# Fitting a nanobody to an ArnR1-like domain

A phenylalanine surrounded by acidic side chains marks this site on the target, an ArnR1-like winged helix-turn-helix domain-containing protein. Structures and binding outcomes here are all computed, and none has been tested experimentally.

Target sequence: MSRSNRGKYQSIEKILYLANQDKMLNVSVRESEGTDLNNRVNLLLDSNCLEFVKNNGEDKFYKTTKKGKVKLLKMQIKVRKEMGKPTDIHEFELEELLES

Starting nanobody: QVQLVESGGGLVQAGGSLRLSCAASGRTSSIKYVGWFRQAPGKEREIVGAISLSRGRPYYADSVRGRVTISRDYAQNTVYLQMNSLKPEDTAVYYCAALRELYPGSLTTPGMYDYWGQGTQVTVSS

Predicted complex (target, then binder):
């Protein structure tokens, strides 16, 4: 049986953003190995940008680590600078995270 | 739980000054940032500035930079918003809000804040 899961086809930035929320990133325990989502989650786990929190029997839950938050902000700063958009708040938040 | 109460709002003439207070009570050790937001009639709530409670480091939105100062008093669990050189465009309901954990994009995003005050009206007459 295929089970639809929010976030199944997500970029690295979106995964880090979703896992950064109070309800965390949830991934079905039935998620096929080798899917884009599963592969990207594993890459982020291996690089310590995500951490496993819990498994409730249906879903595995992940939260963005401090390193993952730093990675997300650096990605946002790069994209915004390329677009000529302000980055002052992103740089402020980055500095706050690095000092914590 | 954390409760936030704003005070210090009122009517002031353009060019004047006003100091708003945000008094926090309850489990205040859980909050790490306090943000000040404002909402003018017919507009969305927008960031004015914020302060790290541990580092005392403030952030100010461009629209108010140079005219406001955010500070804190640890002994009274109170954060202040000092506003100078007020303009009619600063007329709004001002809110303080508390944030337990910093997430990318959270500091300036109202929906990311955990606790909110009820707001205080600031009216700047020409």

Numbering is sequential along each chain and follows no antibody scheme. That phenylalanine is the target's Phe92, on a helix with Asp88, Ile89, Glu93, Glu95 and Glu96. Every edit is in the binder, and each mutant is compared with the working design, the best so far.

## The loops along the acidic helix

Q: What do Ser52Asn and Pro58Thr in CDR2 do together with Gly105Asn in CDR3?

A: Predicted binding is stronger, and this mutant becomes the working design. Position 52 keeps its hydrogen bond to target Glu96, and 58 still only grazes target Phe92. Asn105 retains the backbone bond to target Glu93, while its amide, which glycine lacks, bonds to target Gln76. That is a plausible source of the gain, though it is not isolated.

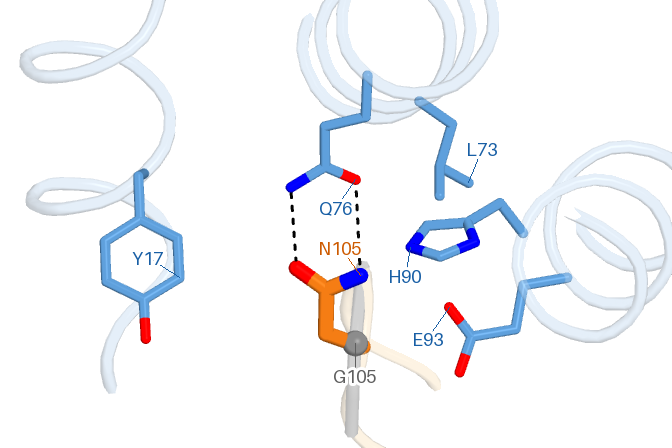
Gly105Asn near target Gln76 and Glu93, with the old residue gray, the new orange and the target blue. Throughout, dashed lines are the polar contacts of just the one model drawn; the description keeps to bonds found in a majority of the models.

Q: How does Arg55Phe in CDR2 fare with Ser106Glu in CDR3?

A: The mutant is far inferior by the score, with no reliable pose. Phenylalanine cannot make Arg55's salt bridges to target Glu96 and Glu99. Position 106, whose backbone bonds to target Glu93, also acquires a charge that may repel the helix.

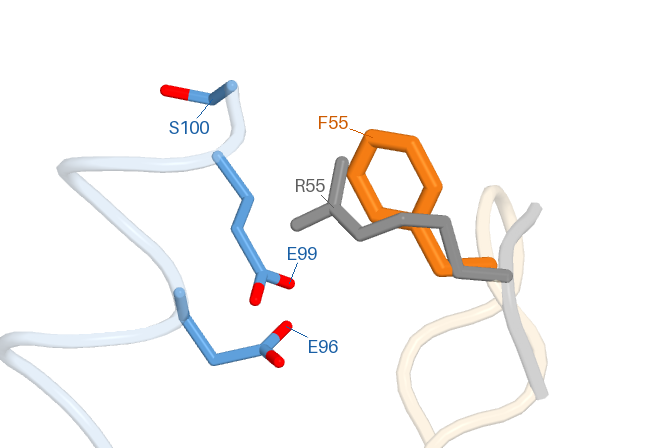
Arg55Phe laid onto the earlier pose, near target Glu96 and Glu99.

Q: What about Tyr33Val in CDR1, with Arg55Thr and Tyr59Arg in CDR2?

A: They are predicted to be very harmful, leaving the docking uncertain. In the working design, binder Tyr33 and Arg55 both bond to target Glu96, while Tyr59 bonds to target Asp88 and lies against Ile89 and Phe92. Losing both rings and a salt-bridging residue probably undermines this grip.

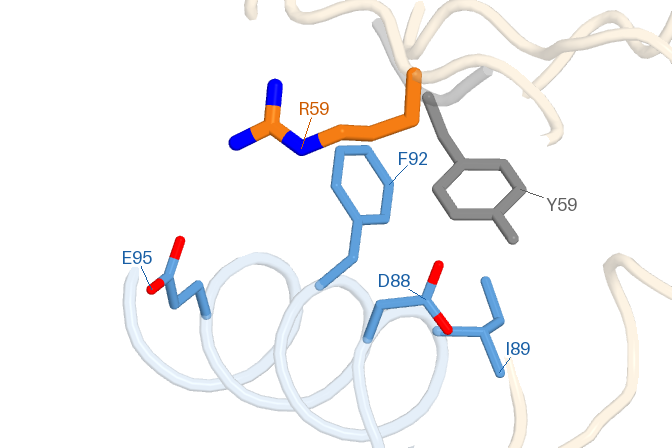
Tyr59Arg laid onto the earlier pose, near target Asp88, Ile89 and Phe92.

Q: What follows from Arg55Tyr and, in CDR3, Pro104Tyr?

A: By the model, this mutant is much less likely to bind and has no dependable placement. Arg55's charge is gone, and a bulky ring may not fit where Pro104 nestles against target Asn20, Lys69, Leu72 and Leu73.

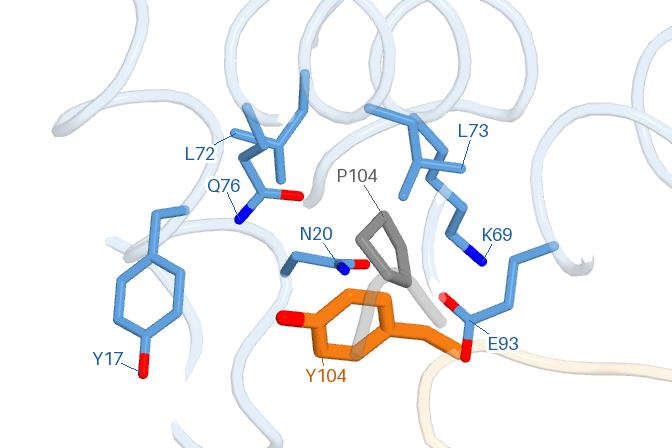
Pro104Tyr among target Asn20, Lys69, Leu72 and Leu73.

Q: How do Tyr33Ser, Arg57His and Tyr59Phe compare?

A: Predicted binding is much weaker, and no trustworthy complex emerges. Binder Arg57, in CDR2, lies on target Phe92 and forms salt bridges with Glu95 and Glu96, a role that short, mostly neutral histidine is unlikely to fill. Phe59 also lacks the hydroxyl that bonds to target Asp88, and Ser33 lacks the ring that rests on Glu96.

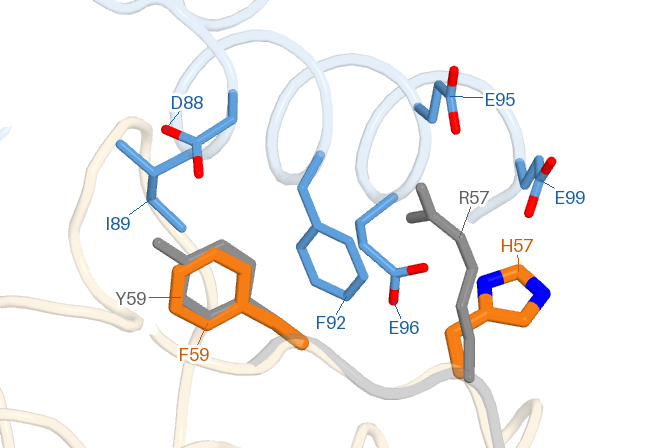
Arg57His and Tyr59Phe laid onto the earlier pose, near target Asp88, Phe92, Glu95 and Glu96.

Q: What happens with Pro104Lys and Leu107Arg in CDR3?

A: The pair is predicted to be very harmful, and the pose is unresolved. Leu107 covers target Ile89 and Phe92, while Pro104 meets the target's leucines. Even near an acidic helix, charges probably suit these greasy patches poorly.

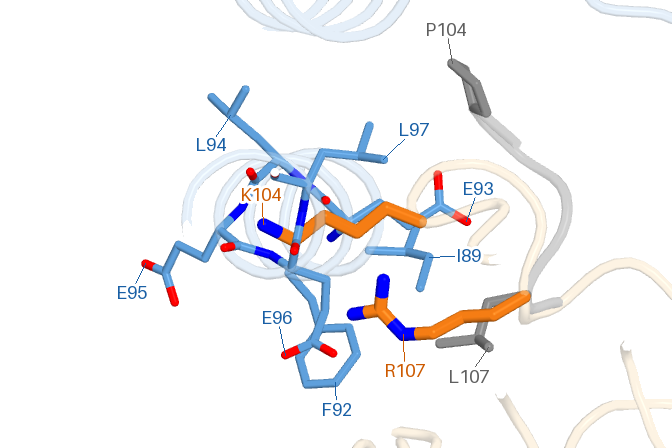
Pro104Lys and Leu107Arg laid onto the earlier pose, near target Ile89, Phe92 and Leu97.

Q: What is the effect of Asn52Ser with Tyr113Phe in CDR3?

A: The edits are predicted to be harmless, but bring no gain and are not kept. Serine bonds to target Glu96 as asparagine does, and neither ring at 113 makes lasting contact. Binder Arg57 loses its bond to the backbone of target Phe92 at no evident net cost.

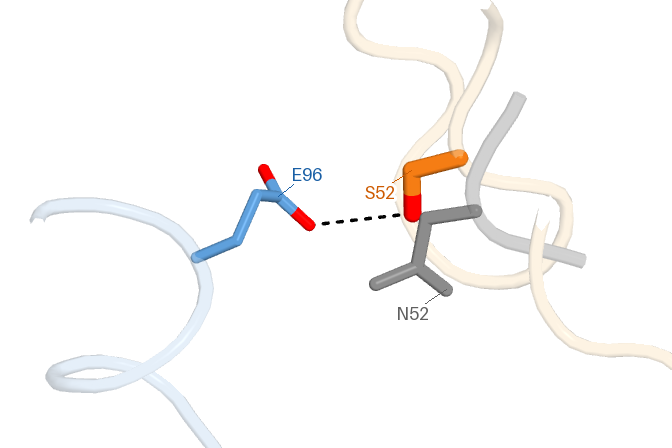
Asn52Ser beside target Glu96.

## CDR3 and the flanks of the site

Q: How do Tyr103Val and Thr108Lys fare?

A: This mutant is superior by the score and becomes the working design. Tyr103 rests on target Asn20 and Lys69, which valine only brushes. Lys108 keeps threonine's contact with target Ile89 but brings its positive charge near target Arg80. These contacts do not explain the gain.

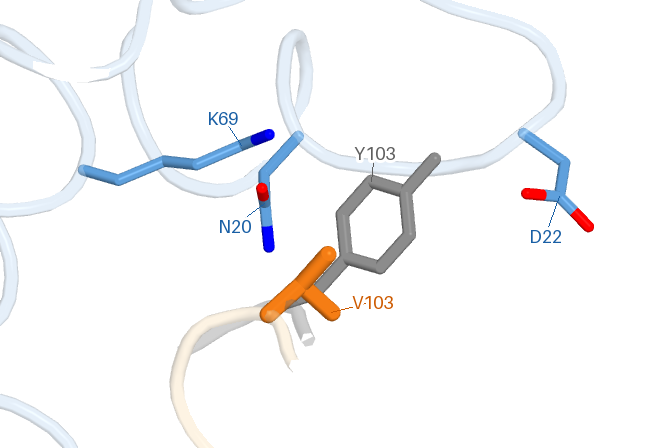
Tyr103Val near target Asn20, Asp22 and Lys69.

Q: What comes of Tyr59Lys, Pro104Gly and Ser106Tyr?

A: Predicted binding is far weaker, with no convincing arrangement. Tyr59's ring no longer covers target Ile89 and Phe92. Glycine gives up proline's rigidity and its packing against target Leu72, Leu73 and Leu97, and Tyr106 adds bulk beside target Glu93. Any of these could contribute.

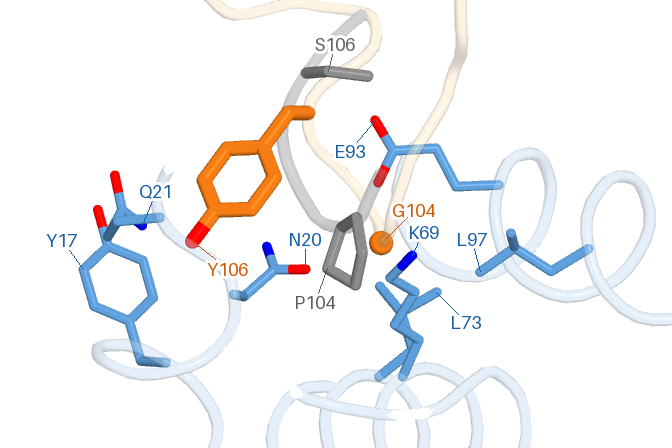
Pro104Gly and Ser106Tyr laid onto the earlier pose, near target Leu73, Glu93 and Leu97.

Q: And Lys108Ser with Met112Arg?

A: The model finds this mutant more likely to bind, so it becomes the working design. Ser108 only skims target Ile89, but removes the like charge near target Arg80. Arg112 bonds to the backbone of target Asn20, where methionine has no stable contact. Either may help, despite the loss of binder Glu101's salt bridge to target Lys69.

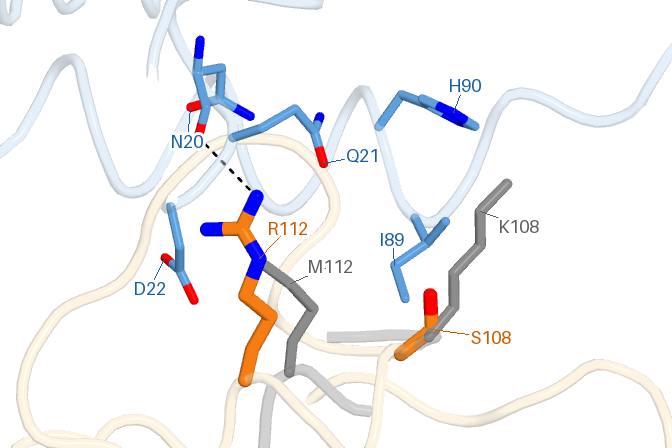
Lys108Ser and Met112Arg near target Ile89 and Asn20.

Q: What do Arg57Ser, Ser106Ala and Arg112Tyr do?

A: The mutant is inferior by the score. Ser57 touches target Phe92 and bonds to Glu96, but both of arginine's salt bridges disappear, a likely cost. Ala106 preserves the backbone bond to target Glu93, and Tyr112 bonds to target Gln21 instead of Asn20.

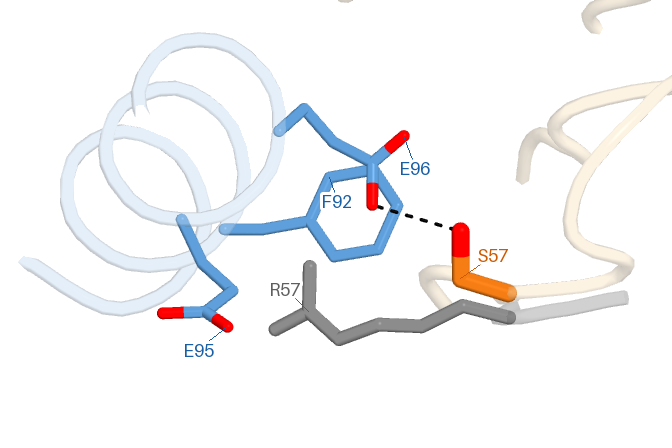
Arg57Ser near target Phe92, Glu95 and Glu96.

## The surface from Gln76 to Glu96 of the target

Q: How does Arg55Asn work with Asn105Lys?

A: Together they are predicted to be very harmful, and the binder finds no secure pose. Asn55 cannot form the salt bridge to target Glu96, and lysine replaces the short amide that bonds to target Gln76. Their separate effects are unknown.

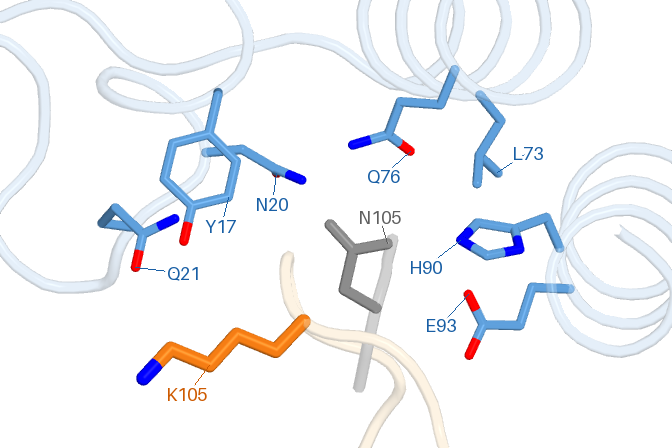
Asn105Lys near target Gln76, His90 and Glu93.

Q: What results from Tyr59Leu and Ser106Asp?

A: Predicted binding is much weaker. Leu59 still touches target Ile89 and Phe92, but cannot bond to Asp88. Asp106 keeps the backbone bond to target Glu93 while placing one acid near another. CDR3 appears to loosen: Val103, Leu107 and Arg112 lose contacts with target Lys69, Ile89 and Asn20, respectively.

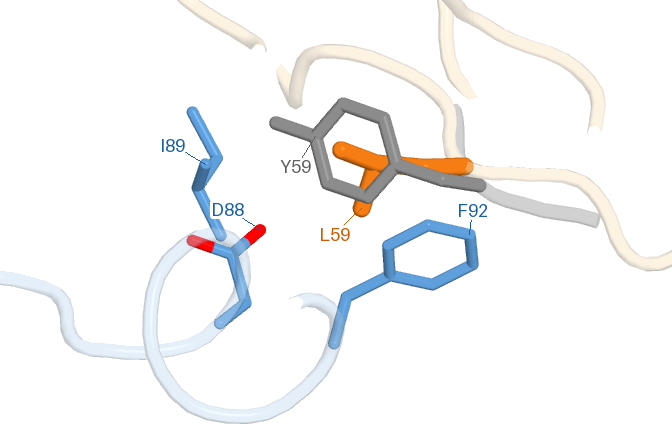
Tyr59Leu near target Asp88, Ile89 and Phe92.

Q: How about Tyr59Glu and Leu107Met?

A: By the model, binding is far less likely, and the placement is doubtful. Glu59 probably repels target Asp88, tyrosine's bonding partner. Methionine could in principle cover target Ile89 and Phe92 as leucine does, but it is not tested alone.

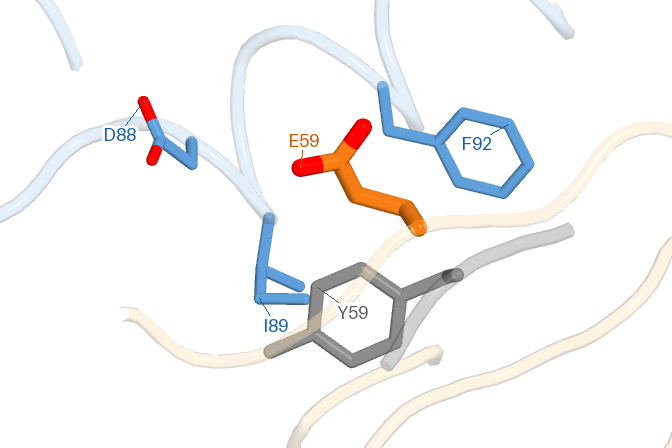
Tyr59Glu near target Asp88, Ile89 and Phe92.

Q: What happens with Tyr59Trp, Asn105Arg and Ser108Asn?

A: This mutant is far inferior by the score. Trp59 retains tyrosine's contacts, and Asn108 leans on target Ile89. Arg105 touches target Gln76 and His90 but loses the hydrogen bond to Gln76. Although binder Glu101 regains its salt bridge, Pro104 parts from target Asn20 and Val103 from target Lys69, suggesting that the added bulk shifts CDR3.

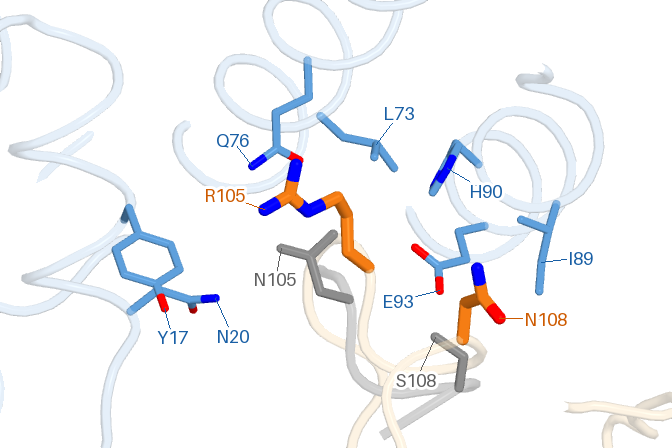
Asn105Arg and Ser108Asn near target Gln76, Ile89 and His90.

Q: What is the effect of Tyr33Val and Leu107Pro?

A: They are predicted to be very harmful, giving no credible pose. Valine cannot make Tyr33's hydrogen bond to target Glu96. Proline lacks a backbone NH, so it probably breaks position 107's bond to target Glu93, besides removing leucine's packing.

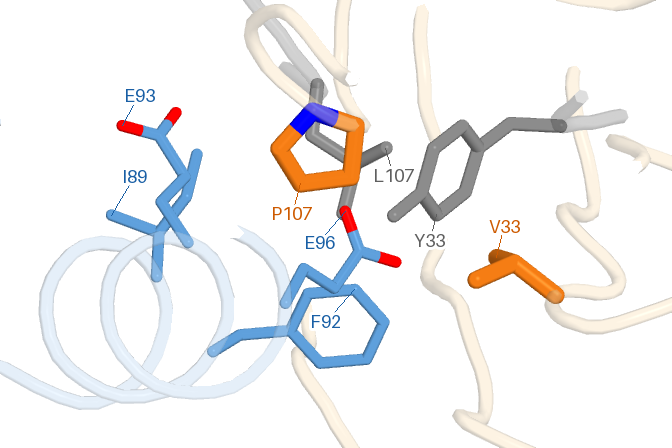
Leu107Pro and Tyr33Val near target Phe92, Glu93 and Glu96.

Q: How do Arg57Pro, Tyr59Asp and Leu107Lys compare?

A: Predicted binding is far weaker, and the docking is unsettled. All three original side chains rest on target Phe92. The edits disturb that cover, remove Arg57's salt bridges and put an acid near target Asp88.

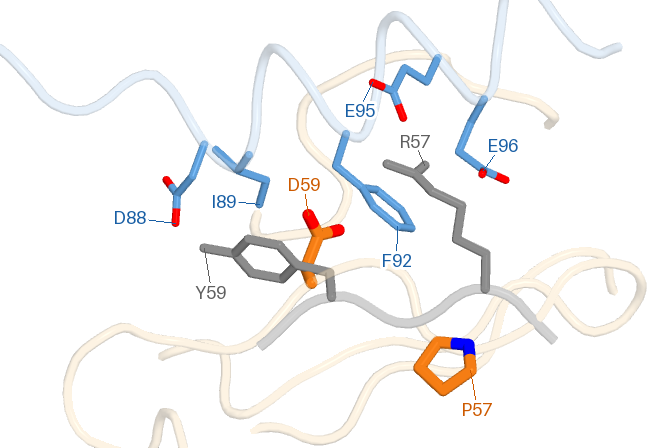
Arg57Pro and Tyr59Asp laid onto the earlier pose, near target Asp88, Phe92 and Glu96.

Q: What do Arg57Trp and Asn105Gln do?

A: The model rates this mutant much less likely to bind and cannot place it reliably. Tryptophan has no charge to offer target Glu95 and Glu96. Glutamine keeps an amide, but its extra length may spoil the bond to target Gln76.

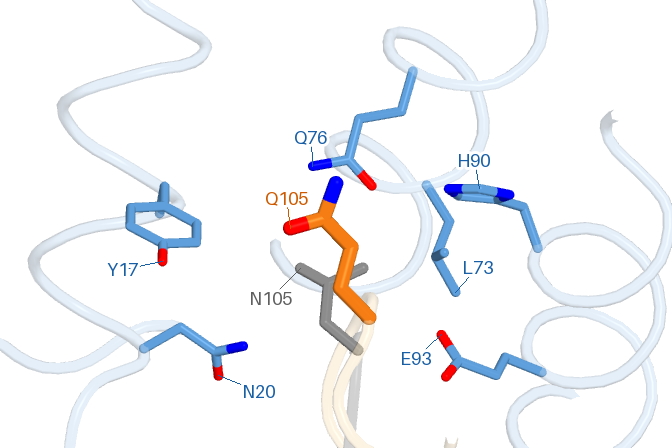
Asn105Gln near target Gln76 and Glu93.

## What the target wants

The best design is the mutant made with Lys108Ser and Met112Arg. Relative to the start it carries Ser52Asn, Pro58Thr, Tyr103Val, Gly105Asn, Thr108Ser and Met112Arg. It is far superior by the score, and its interface is predicted with confidence.

Final nanobody: QVQLVESGGGLVQAGGSLRLSCAASGRTSSIKYVGWFRQAPGKEREIVGAINLSRGRTYYADSVRGRVTISRDYAQNTVYLQMNSLKPEDTAVYYCAALRELVPNSLSTPGRYDYWGQGTQVTVSS

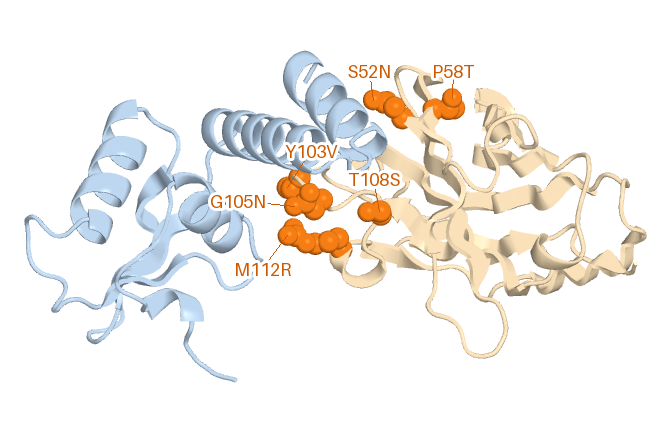
The final complex, with the target pale blue, the binder pale orange and side chains that differ from the start as orange spheres.

Because every mutant combines edits, preferences at single positions are inferences. The predictions favor positive charges and hydrogen-bond donors facing the target's acids: binder Arg55 and Arg57, Tyr33, and asparagine or serine at 52, all around target Glu96. They favor binder Tyr59 and Leu107 over target Ile89 and Phe92, with Tyr59 also bonding to Asp88.

In CDR3, they favor compact Pro104 against the target's leucines, Asn105 toward target Gln76, and a backbone from 105 to 107 that can bond to target Glu93. At the edges, the best design has small side chains at 103 and 108, and Arg112 reaching target Asn20.

The predictions argue against removing the arginines at 55 and 57, placing acids at 59 or 106, putting charges on the hydrophobic contacts at 104 and 107, and lengthening the side chain at 105.